Student: A tryptophan sits on a helix amid the nonpolar residues of this site. The target is a putative transcriptional regulator from an unclassified Novosphingobium, possibly just one domain of it.

Target sequence: MGTYDQNMERHSNRHLMVGVTLRGLQLLTRELGLDLFSQPALEMLFHLYAKPDGPPCSLTGLTSVSSTSERNSQRIVHRMVKEAMVRTGPDDCDGRRTIVDLTDRGRQAIDRFLDDWATSAEVLALLDRNSTSRR

Starting nanobody: EVQLAESGGGLVEPGGSLRLSCAASGRYVFVFLMGWGRQAPGKQRELVATITSSGRPNYVDSVKGRFTISRDNAKNTVYLQMNSLKPEDTAVYYCNAAYFKSILQVRLSWGQGTQVTVSS

A model of the two together, with the target as the first chain:
């Protein structure tokens, strides 16, 4: 948390936030398996997920959001294609560009993760604690 | 980092309807849960309804069948259609959002609230 300094709300929230994070990691591992469970993979998958109606995402645009090298990011994208989480194809507007998009399977995996996480006891406890403590 | 702006509150007679809306803005990667809570005078705040990014809603029993939550993911806006309003629905209604600031870095935001008053 940045410069916000309401210590009582912060201390209560830290324990709940750890629980929320651990539950999220468990659910993501269930959906992705260990081979695709990495920070660069998650960054790229969630970038695709968050912009379903945006312009098509180029391979270069996608790998640029990753926290690892472009070479390693491209290797991870190829693995995501092999696992049918994403697909690639040429850009209709620029045939030299490669477009990357979530497959239905990839989108559904992230949907299941978010739905299960959002309704988990951990997230609901965080919402209830913060609703009460803001009085 | 996420700011929430509610609108649509007001005074309505029992049996009437109101539609609340709430838009999220600011810096975030993704808003994965939006919802509404309410706080009546002298009472604790309670959750009313939530909706996930895939559109899965949940409601507290006291509003099921009367309230409908929906969201527009492109605008990061959540709506609460409140029908068949009763005096016990009188409260300040607060918008809530859970969002990613970064991957798996979850944050919560609440709005300032909008007053809904149901009276004869």
């Amino acid at each position: 948390m940045g410069t916000y300094d309401q210590n009582m709300e912060r201390h209560s929230n830290r324990h709940l936030m750890v629980g929320v994070t651990l539950r999220g990691l468990q659910l993501l591992t269930r959906e992705l398996g260990l081979d695709l469970f990495s920070q660069p993979a998650l960054e790229m998958l969630f970038h695709l997920y968050a912009k379903p109606d945006g312009p098509p995402c180029s391979l270069t645009g996608l790998t640029s959001v990753s926290s690892t090298s472009e070479r390693n990011s491209q290797r991870i994208v190829h693995r995501m294609v092999k696992e049918a989480m994403v697909r690639t194809g040429p850009d209709d507007c620029d045939g030299r560009r490669t477009i990357v998009d979530l497959t239905d399977r990839g989108r559904q995996a992230i949907d299941r993760f978010l739905d299960d996480w959002a309704t988990s006891a951990e997230v609901l406890a965080l919402l209830d604690r913060n609703s009460t403590s803001r009085r | 980092e996420v700011q929430l702006a509610e609108s649509g509150g007001g005074l309505v007679e029992p049996g009437g309807s109101l539609r609340l809306s709430c838009a999220a803005s600011g810096r975030y990667v993704f808003v994965f849960l939006m919802g509404w809570g309410r706080q009546a005078p002298g009472k604790q705040r309670e959750l009313v309804a939530t909706i996930t990014s895939s559109g899965r809603p949940n409601y507290v029993d006291s509003v099921k069948g009367r309230f409908t939550i929906s969201r527009d993911n492109a605008k990061n806006t959540v709506y609460l259609q409140m029908n068949s309003l009763k005096p016990e629905d009188t409260a300040v209604y607060y918008c809530n959002a859970a969002y990613f600031k970064s991957i798996l870095q979850v944050r919560l935001s609440w709005g300032q609230g909008t007053q809904v008053t149901v009276s004869s």

Tutor: That tryptophan is the target's Trp117. Numbering runs sequentially along each chain, not by an antibody scheme. Every structure and outcome here is computed, not measured. Edits are always in the binder, and each trial is compared with the parent, the best design so far.

Student: The first trial changes phenylalanine 30 to aspartate and phenylalanine 32 to leucine in CDR1, plus asparagine 58 to lysine in CDR2. Phe30 touches the target's Tyr49, Ala50 and Leu114; Phe32 touches Leu114, Trp117 and Ala118; Asn58 grazes Thr119. Should we anticipate weaker binding?

Tutor: Yes, much weaker binding is predicted, with no reliable pose. A charge against that nonpolar patch may be costly, but the edits cannot be separated.

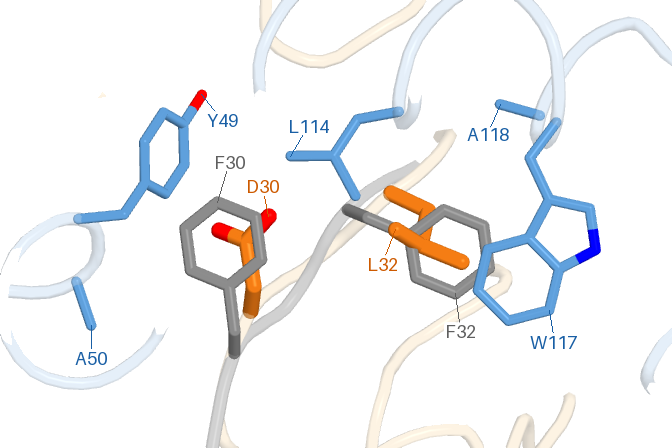
Phenylalanine 30 to aspartate and phenylalanine 32 to leucine near target Tyr49, Leu114 and Trp117, with old side chains gray, new ones orange and target residues blue. In every panel, a dashed line is a polar contact in that particular model; the description keeps to bonds found in a majority of the models.

Student: Take phenylalanine 32 to threonine, with phenylalanine 100 to alanine and arginine 107 to phenylalanine in CDR3. Both original rings lie against Leu114 and Trp117; Arg107 has no steady partner. Help or hurt?

Tutor: Hurt, badly, in the prediction. The binder finds no convincing placement, perhaps because shrinking both rings leaves that surface uncovered.

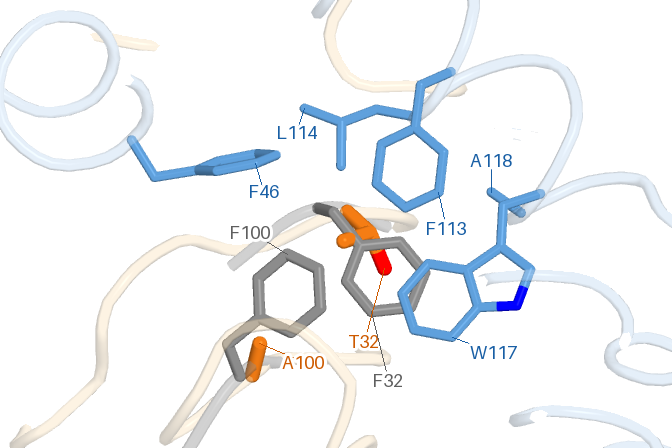
Phenylalanine 32 to threonine and phenylalanine 100 to alanine beside target Leu114 and Trp117.

Student: What about phenylalanine 30 to threonine, serine 54 to lysine and leucine 104 to valine? Ser54 in CDR2 touches Asp111 and hydrogen-bonds to Asp115; Leu104 in CDR3 meets Leu25, Leu28 and Trp117. Is binding better, or not?

Tutor: Not. It's predicted to be far worse, and the pose is uncertain. Lost nonpolar bulk could outweigh any attraction between lysine and the aspartates.

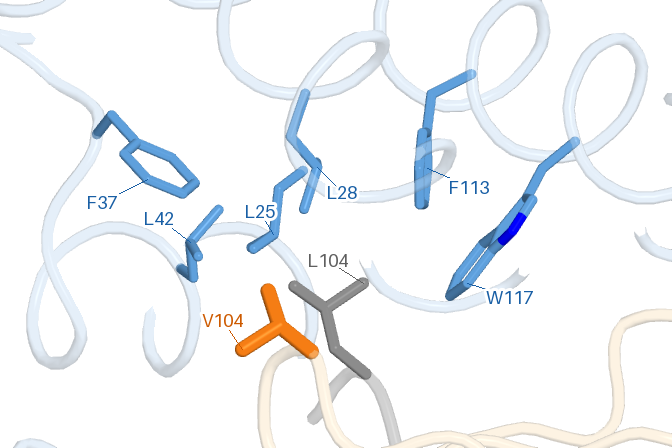
Leucine 104 to valine near target Leu25, Leu28 and Trp117.

Student: Would leucine 108 to serine outcompete the parent? This CDR3 leucine rests on Leu126, Leu127 and Asn130.

Tutor: Plausibly not; the predictions look evenly matched. Serine hydrogen-bonds to Asn130, which may offset the lost packing.

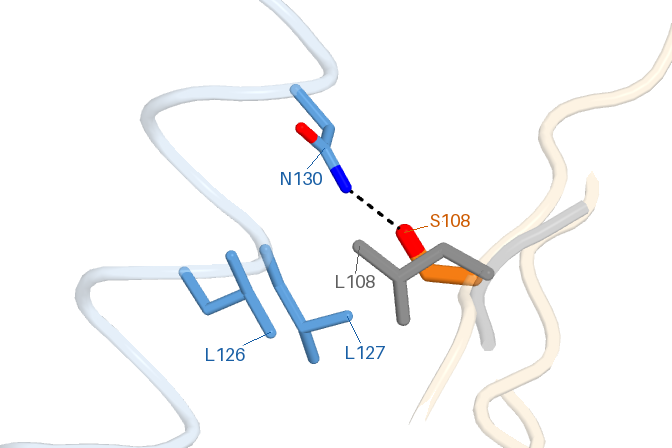
Leucine 108 to serine beside target Leu126, Leu127 and Asn130.

Student: Next come leucine 33 to arginine, arginine 107 to tyrosine and leucine 108 to isoleucine. Leu33 in CDR1 touches Ala118. Would one expect this to bind less well?

Tutor: Yes, far less well by prediction, and no dependable complex emerges. A long, charged arginine may fit poorly against alanine, though it isn't tested alone.

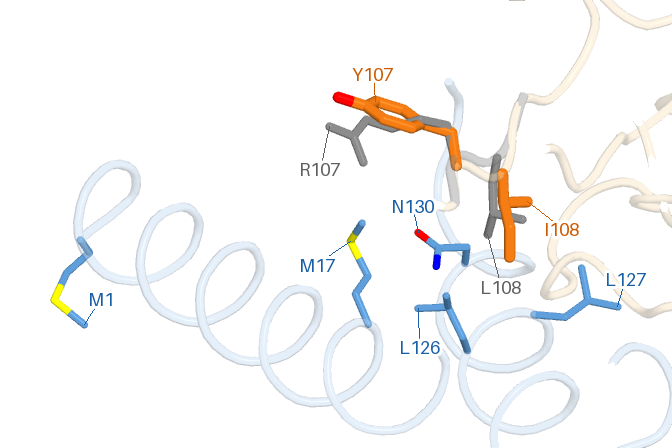
Arginine 107 to tyrosine and leucine 108 to isoleucine, with target Met17, Leu126 and Asn130.

Student: Consider phenylalanine 100 to lysine, isoleucine 103 to leucine and valine 106 to alanine, all in CDR3. Ile103 contacts Leu42, Glu43 and Phe46; Val106 contacts Met17, Val20 and Trp117. Do they help or hurt?

Tutor: They're predicted to hurt greatly, leaving the pose unresolved. Adding charge and removing bulk around Trp117 could both contribute.

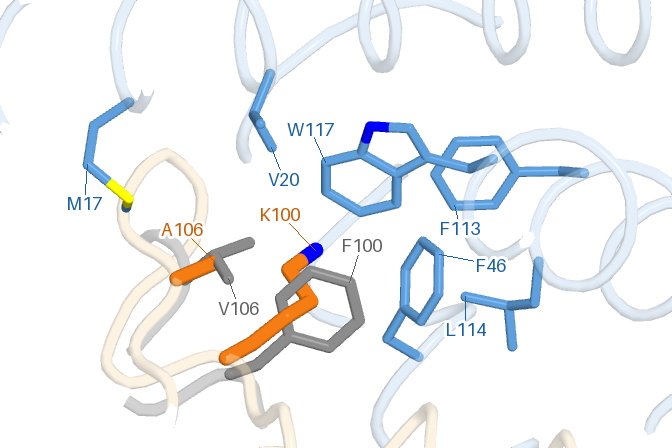
Phenylalanine 100 to lysine and valine 106 to alanine, overlaid on the parent's pose near target Val20, Leu114 and Trp117.

Student: Is binding better after leucine 33 to proline, isoleucine 103 to leucine and leucine 108 to aspartate? The old residues touch Ala118, the Leu42 patch and the Leu126 patch, respectively.

Tutor: No, the modelled binding is far worse, without a trustworthy pose. Proline might distort the strand leaving CDR1, or aspartate might suit the target's leucines poorly.

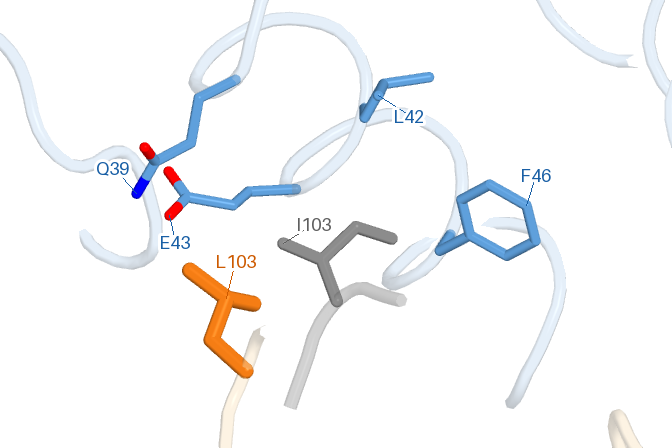
Isoleucine 103 to leucine, overlaid on the parent's pose beside target Leu42, Glu43 and Phe46.

Student: Now arginine 56 to lysine, isoleucine 103 to valine and arginine 107 to glycine. Arg56 in CDR2 leans on Asp115. Would this outcompete the parent?

Tutor: Yes, the prediction says it would, so all three edits carry forward. Lys56 still touches Asp115, Val103 keeps isoleucine's partners, and Gly107 has no steady contact. The binder's Phe30 gains Phe46 and its Ser53 packs against Tyr49, while Phe32 loses Ala118 and Leu104 loses Leu25 and Leu28. A smaller side chain or more flexible loop may help it settle, but no single edit earns the credit.

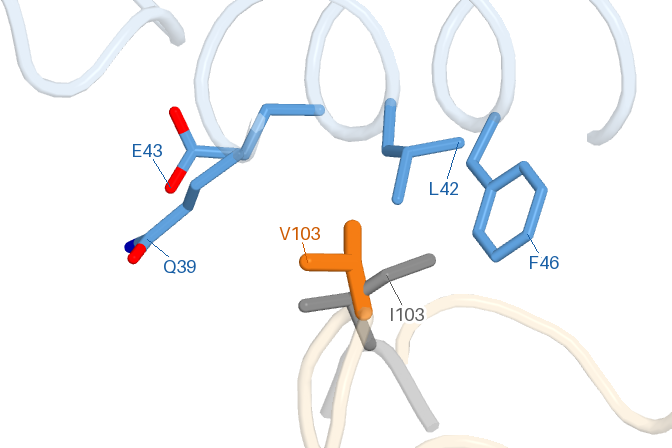
Isoleucine 103 to valine beside target Leu42, Glu43 and Phe46.

Student: In the starting design, CDR2's Thr52 hydrogen-bonds to Asp115. Should threonine 52 to tyrosine bind less well than the new parent?

Tutor: Yes, much weaker binding is anticipated, with no credible pose. The ring is probably too large so close to the helix.

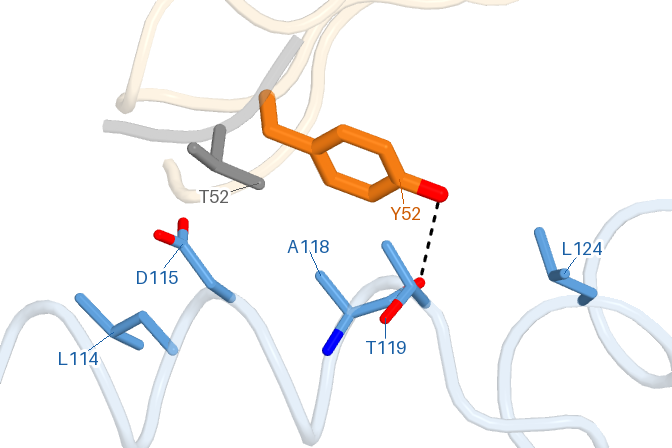
Threonine 52 to tyrosine near target Asp115, Ala118 and Thr119.

Student: Would valine 103 to aspartate, against Leu42, Glu43 and Phe46, help or hurt?

Tutor: Hurt, by a large predicted margin. Aspartate makes no lasting contact, and the binder's Leu104 takes over Leu42 and Phe46. A carboxylate likely suits neither those nonpolar groups nor the negative Glu43.

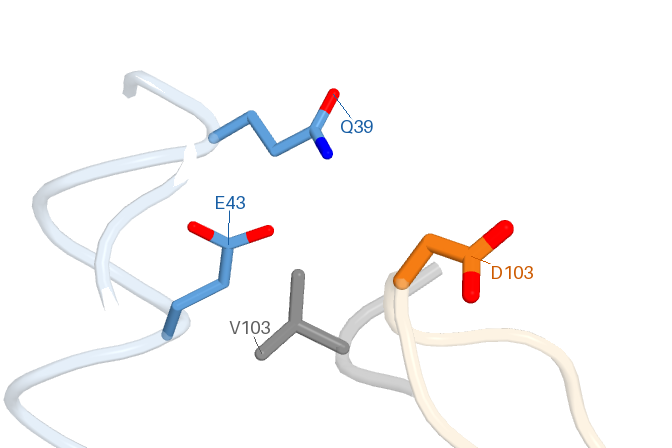
Valine 103 to aspartate near target Gln39 and Glu43, with the parent overlaid on the new pose.

Student: Leu108 touches just Leu126 in this parent. Is binding better after leucine 108 to threonine?

Tutor: Not better; essentially unchanged in the prediction, so leucine stays. Threonine touches Leu126 and Leu127 and hydrogen-bonds to Asn130, while the binder's framework Leu47 loses Leu127. As with serine, a hydroxyl seems a fair trade here.

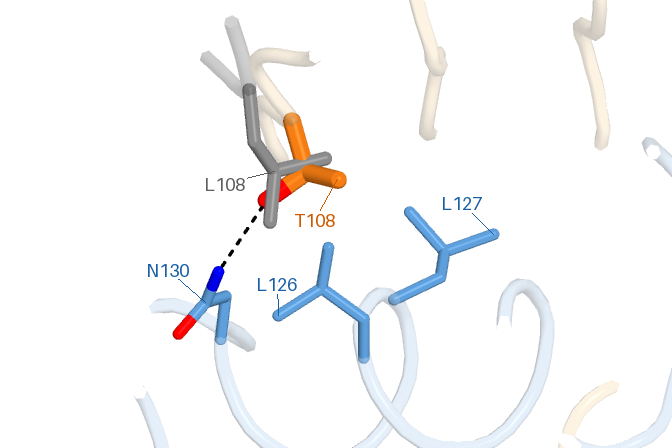
Leucine 108 to threonine beside target Leu126, Leu127 and Asn130.

Student: Would serine 54 to histidine, beside Asp111 and hydrogen-bonded to Asp115, outcompete the parent?

Tutor: No, it's predicted to lose. Histidine keeps both partners and the hydrogen bond, but the binder's Ser53 stops packing against Tyr49. The larger ring may nudge CDR2 aside.

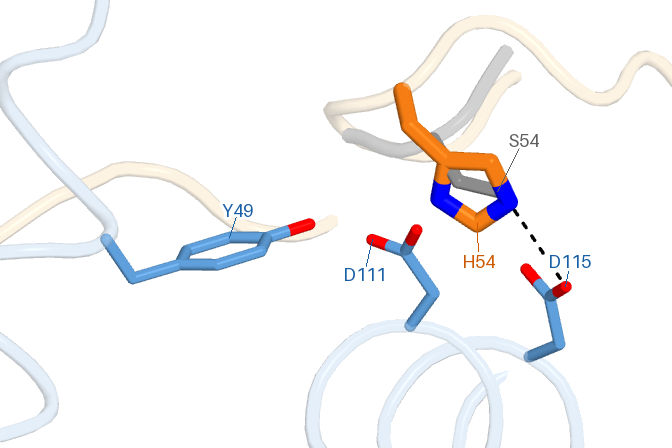
Serine 54 to histidine near target Tyr49, Asp111 and Asp115.

Student: Then there are valine 29 to proline, phenylalanine 32 to histidine and lysine 56 to arginine. Val29 brushes Phe46 and Ala50, Phe32 covers Leu114 and Trp117, and Lys56 touches Asp115. Do you anticipate weaker binding?

Tutor: Yes, far weaker is the prediction. The pose shifts: Pro29 has no steady partner, His32 loses Trp117, and the binder's Ser53 leaves Tyr49. Arg56 forms a salt bridge with Asp115, which apparently cannot make up for the disturbed packing.

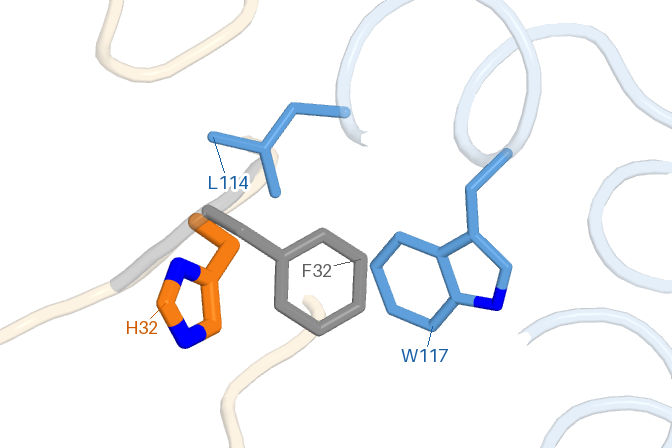
Phenylalanine 32 to histidine beside target Leu114 and Trp117.

Student: Would phenylalanine 32 to proline alone, on Leu114 and Trp117, help or hurt?

Tutor: Help, as modelled, and this becomes the parent. Proline keeps both partners. The binder's Ala98 now reaches Trp117 and Val106 touches Val20, although hydrogen bonds from Thr52 to Asp115 and Ser53 to Tyr49 disappear. A compact nonpolar ring may let CDR3 sit closer, and might also stiffen CDR1.

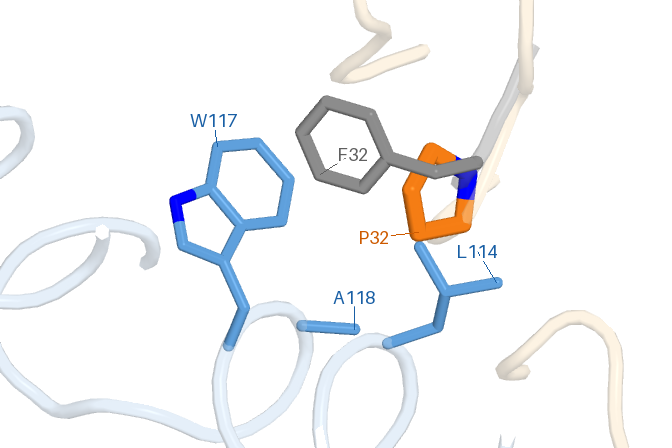
Phenylalanine 32 to proline beside target Leu114, Trp117 and Ala118.

Student: Take leucine 33 to isoleucine, lysine 56 to leucine and valine 106 to leucine. Leu33 touches Ala118, Lys56 now lacks a steady partner, and Val106 meets Met17, Val20 and Trp117. Better, or not?

Tutor: Not; it's computed to be much worse. Ile33 adds Leu127 and Leu56 touches Asp115, but Leu106 loses Val20. The binder's Phe30 also loses Phe46 and Ala50, and Pro32 loses Leu114, suggesting a poorer fit across the site.

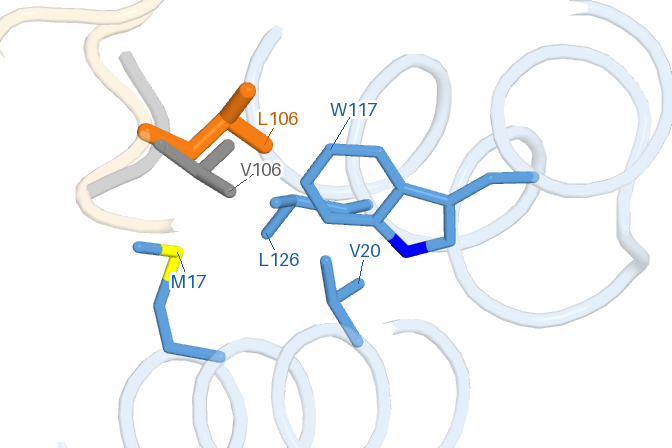
Valine 106 to leucine, one of this trial's edits, near target Met17, Val20 and Trp117.

Student: Would valine 106 to leucine by itself, among those same partners, outcompete the parent?

Tutor: No, it's expected to lose heavily. Leucine keeps only Trp117, and the binder's Ala98 loses that tryptophan. The longer side chain probably props CDR3 away, which could also explain much of the previous result.

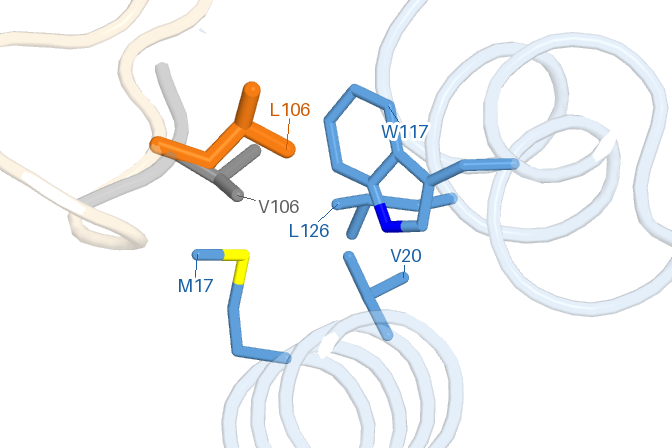
Valine 106 to leucine alone, with target Met17, Val20 and Trp117.

Student: Which design comes out best overall?

Tutor: The one carrying Pro32, Lys56, Val103 and Gly107. Its predicted binding is far better than the start's, with a confidently modelled interface.

Final sequence: EVQLAESGGGLVEPGGSLRLSCAASGRYVFVPLMGWGRQAPGKQRELVATITSSGKPNYVDSVKGRFTISRDNAKNTVYLQMNSLKPEDTAVYYCNAAYFKSVLQVGLSWGQGTQVTVSS

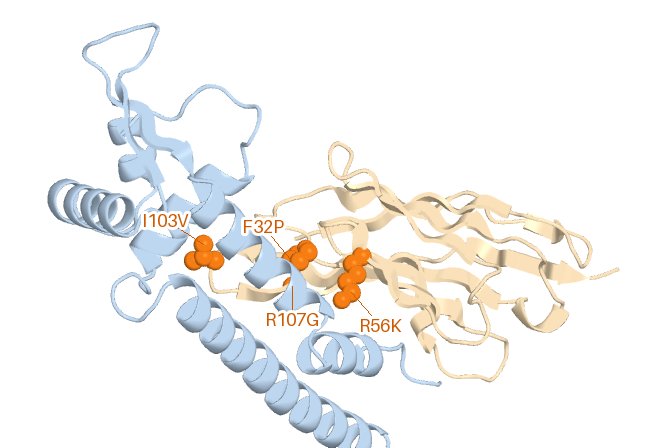
The final complex, with the target pale blue, the binder pale orange and side chains that differ from the start as orange spheres.

Student: So what does this target want from a binder?

Tutor: The predictions favor closely fitted nonpolar side chains around the target's Trp117 and Leu114. On the binder, that means compact Pro32, small Ala98, Phe100, and valine rather than leucine at 106. Phe30 covers the target's Phe46, Tyr49 and Ala50, and Leu33 meets Ala118, although binder positions 30, 33 and 100 change only alongside other edits.

Binder position 103 favors a nonpolar residue such as valine against Leu42 and Phe46; avoid aspartate there. Near the target's Asp115, small polar Thr52 and Ser54 fare better than rings. Position 108 accepts leucine, serine or threonine. Above all, the predictions discourage giving up the central nonpolar fit for a hydrogen bond or salt bridge.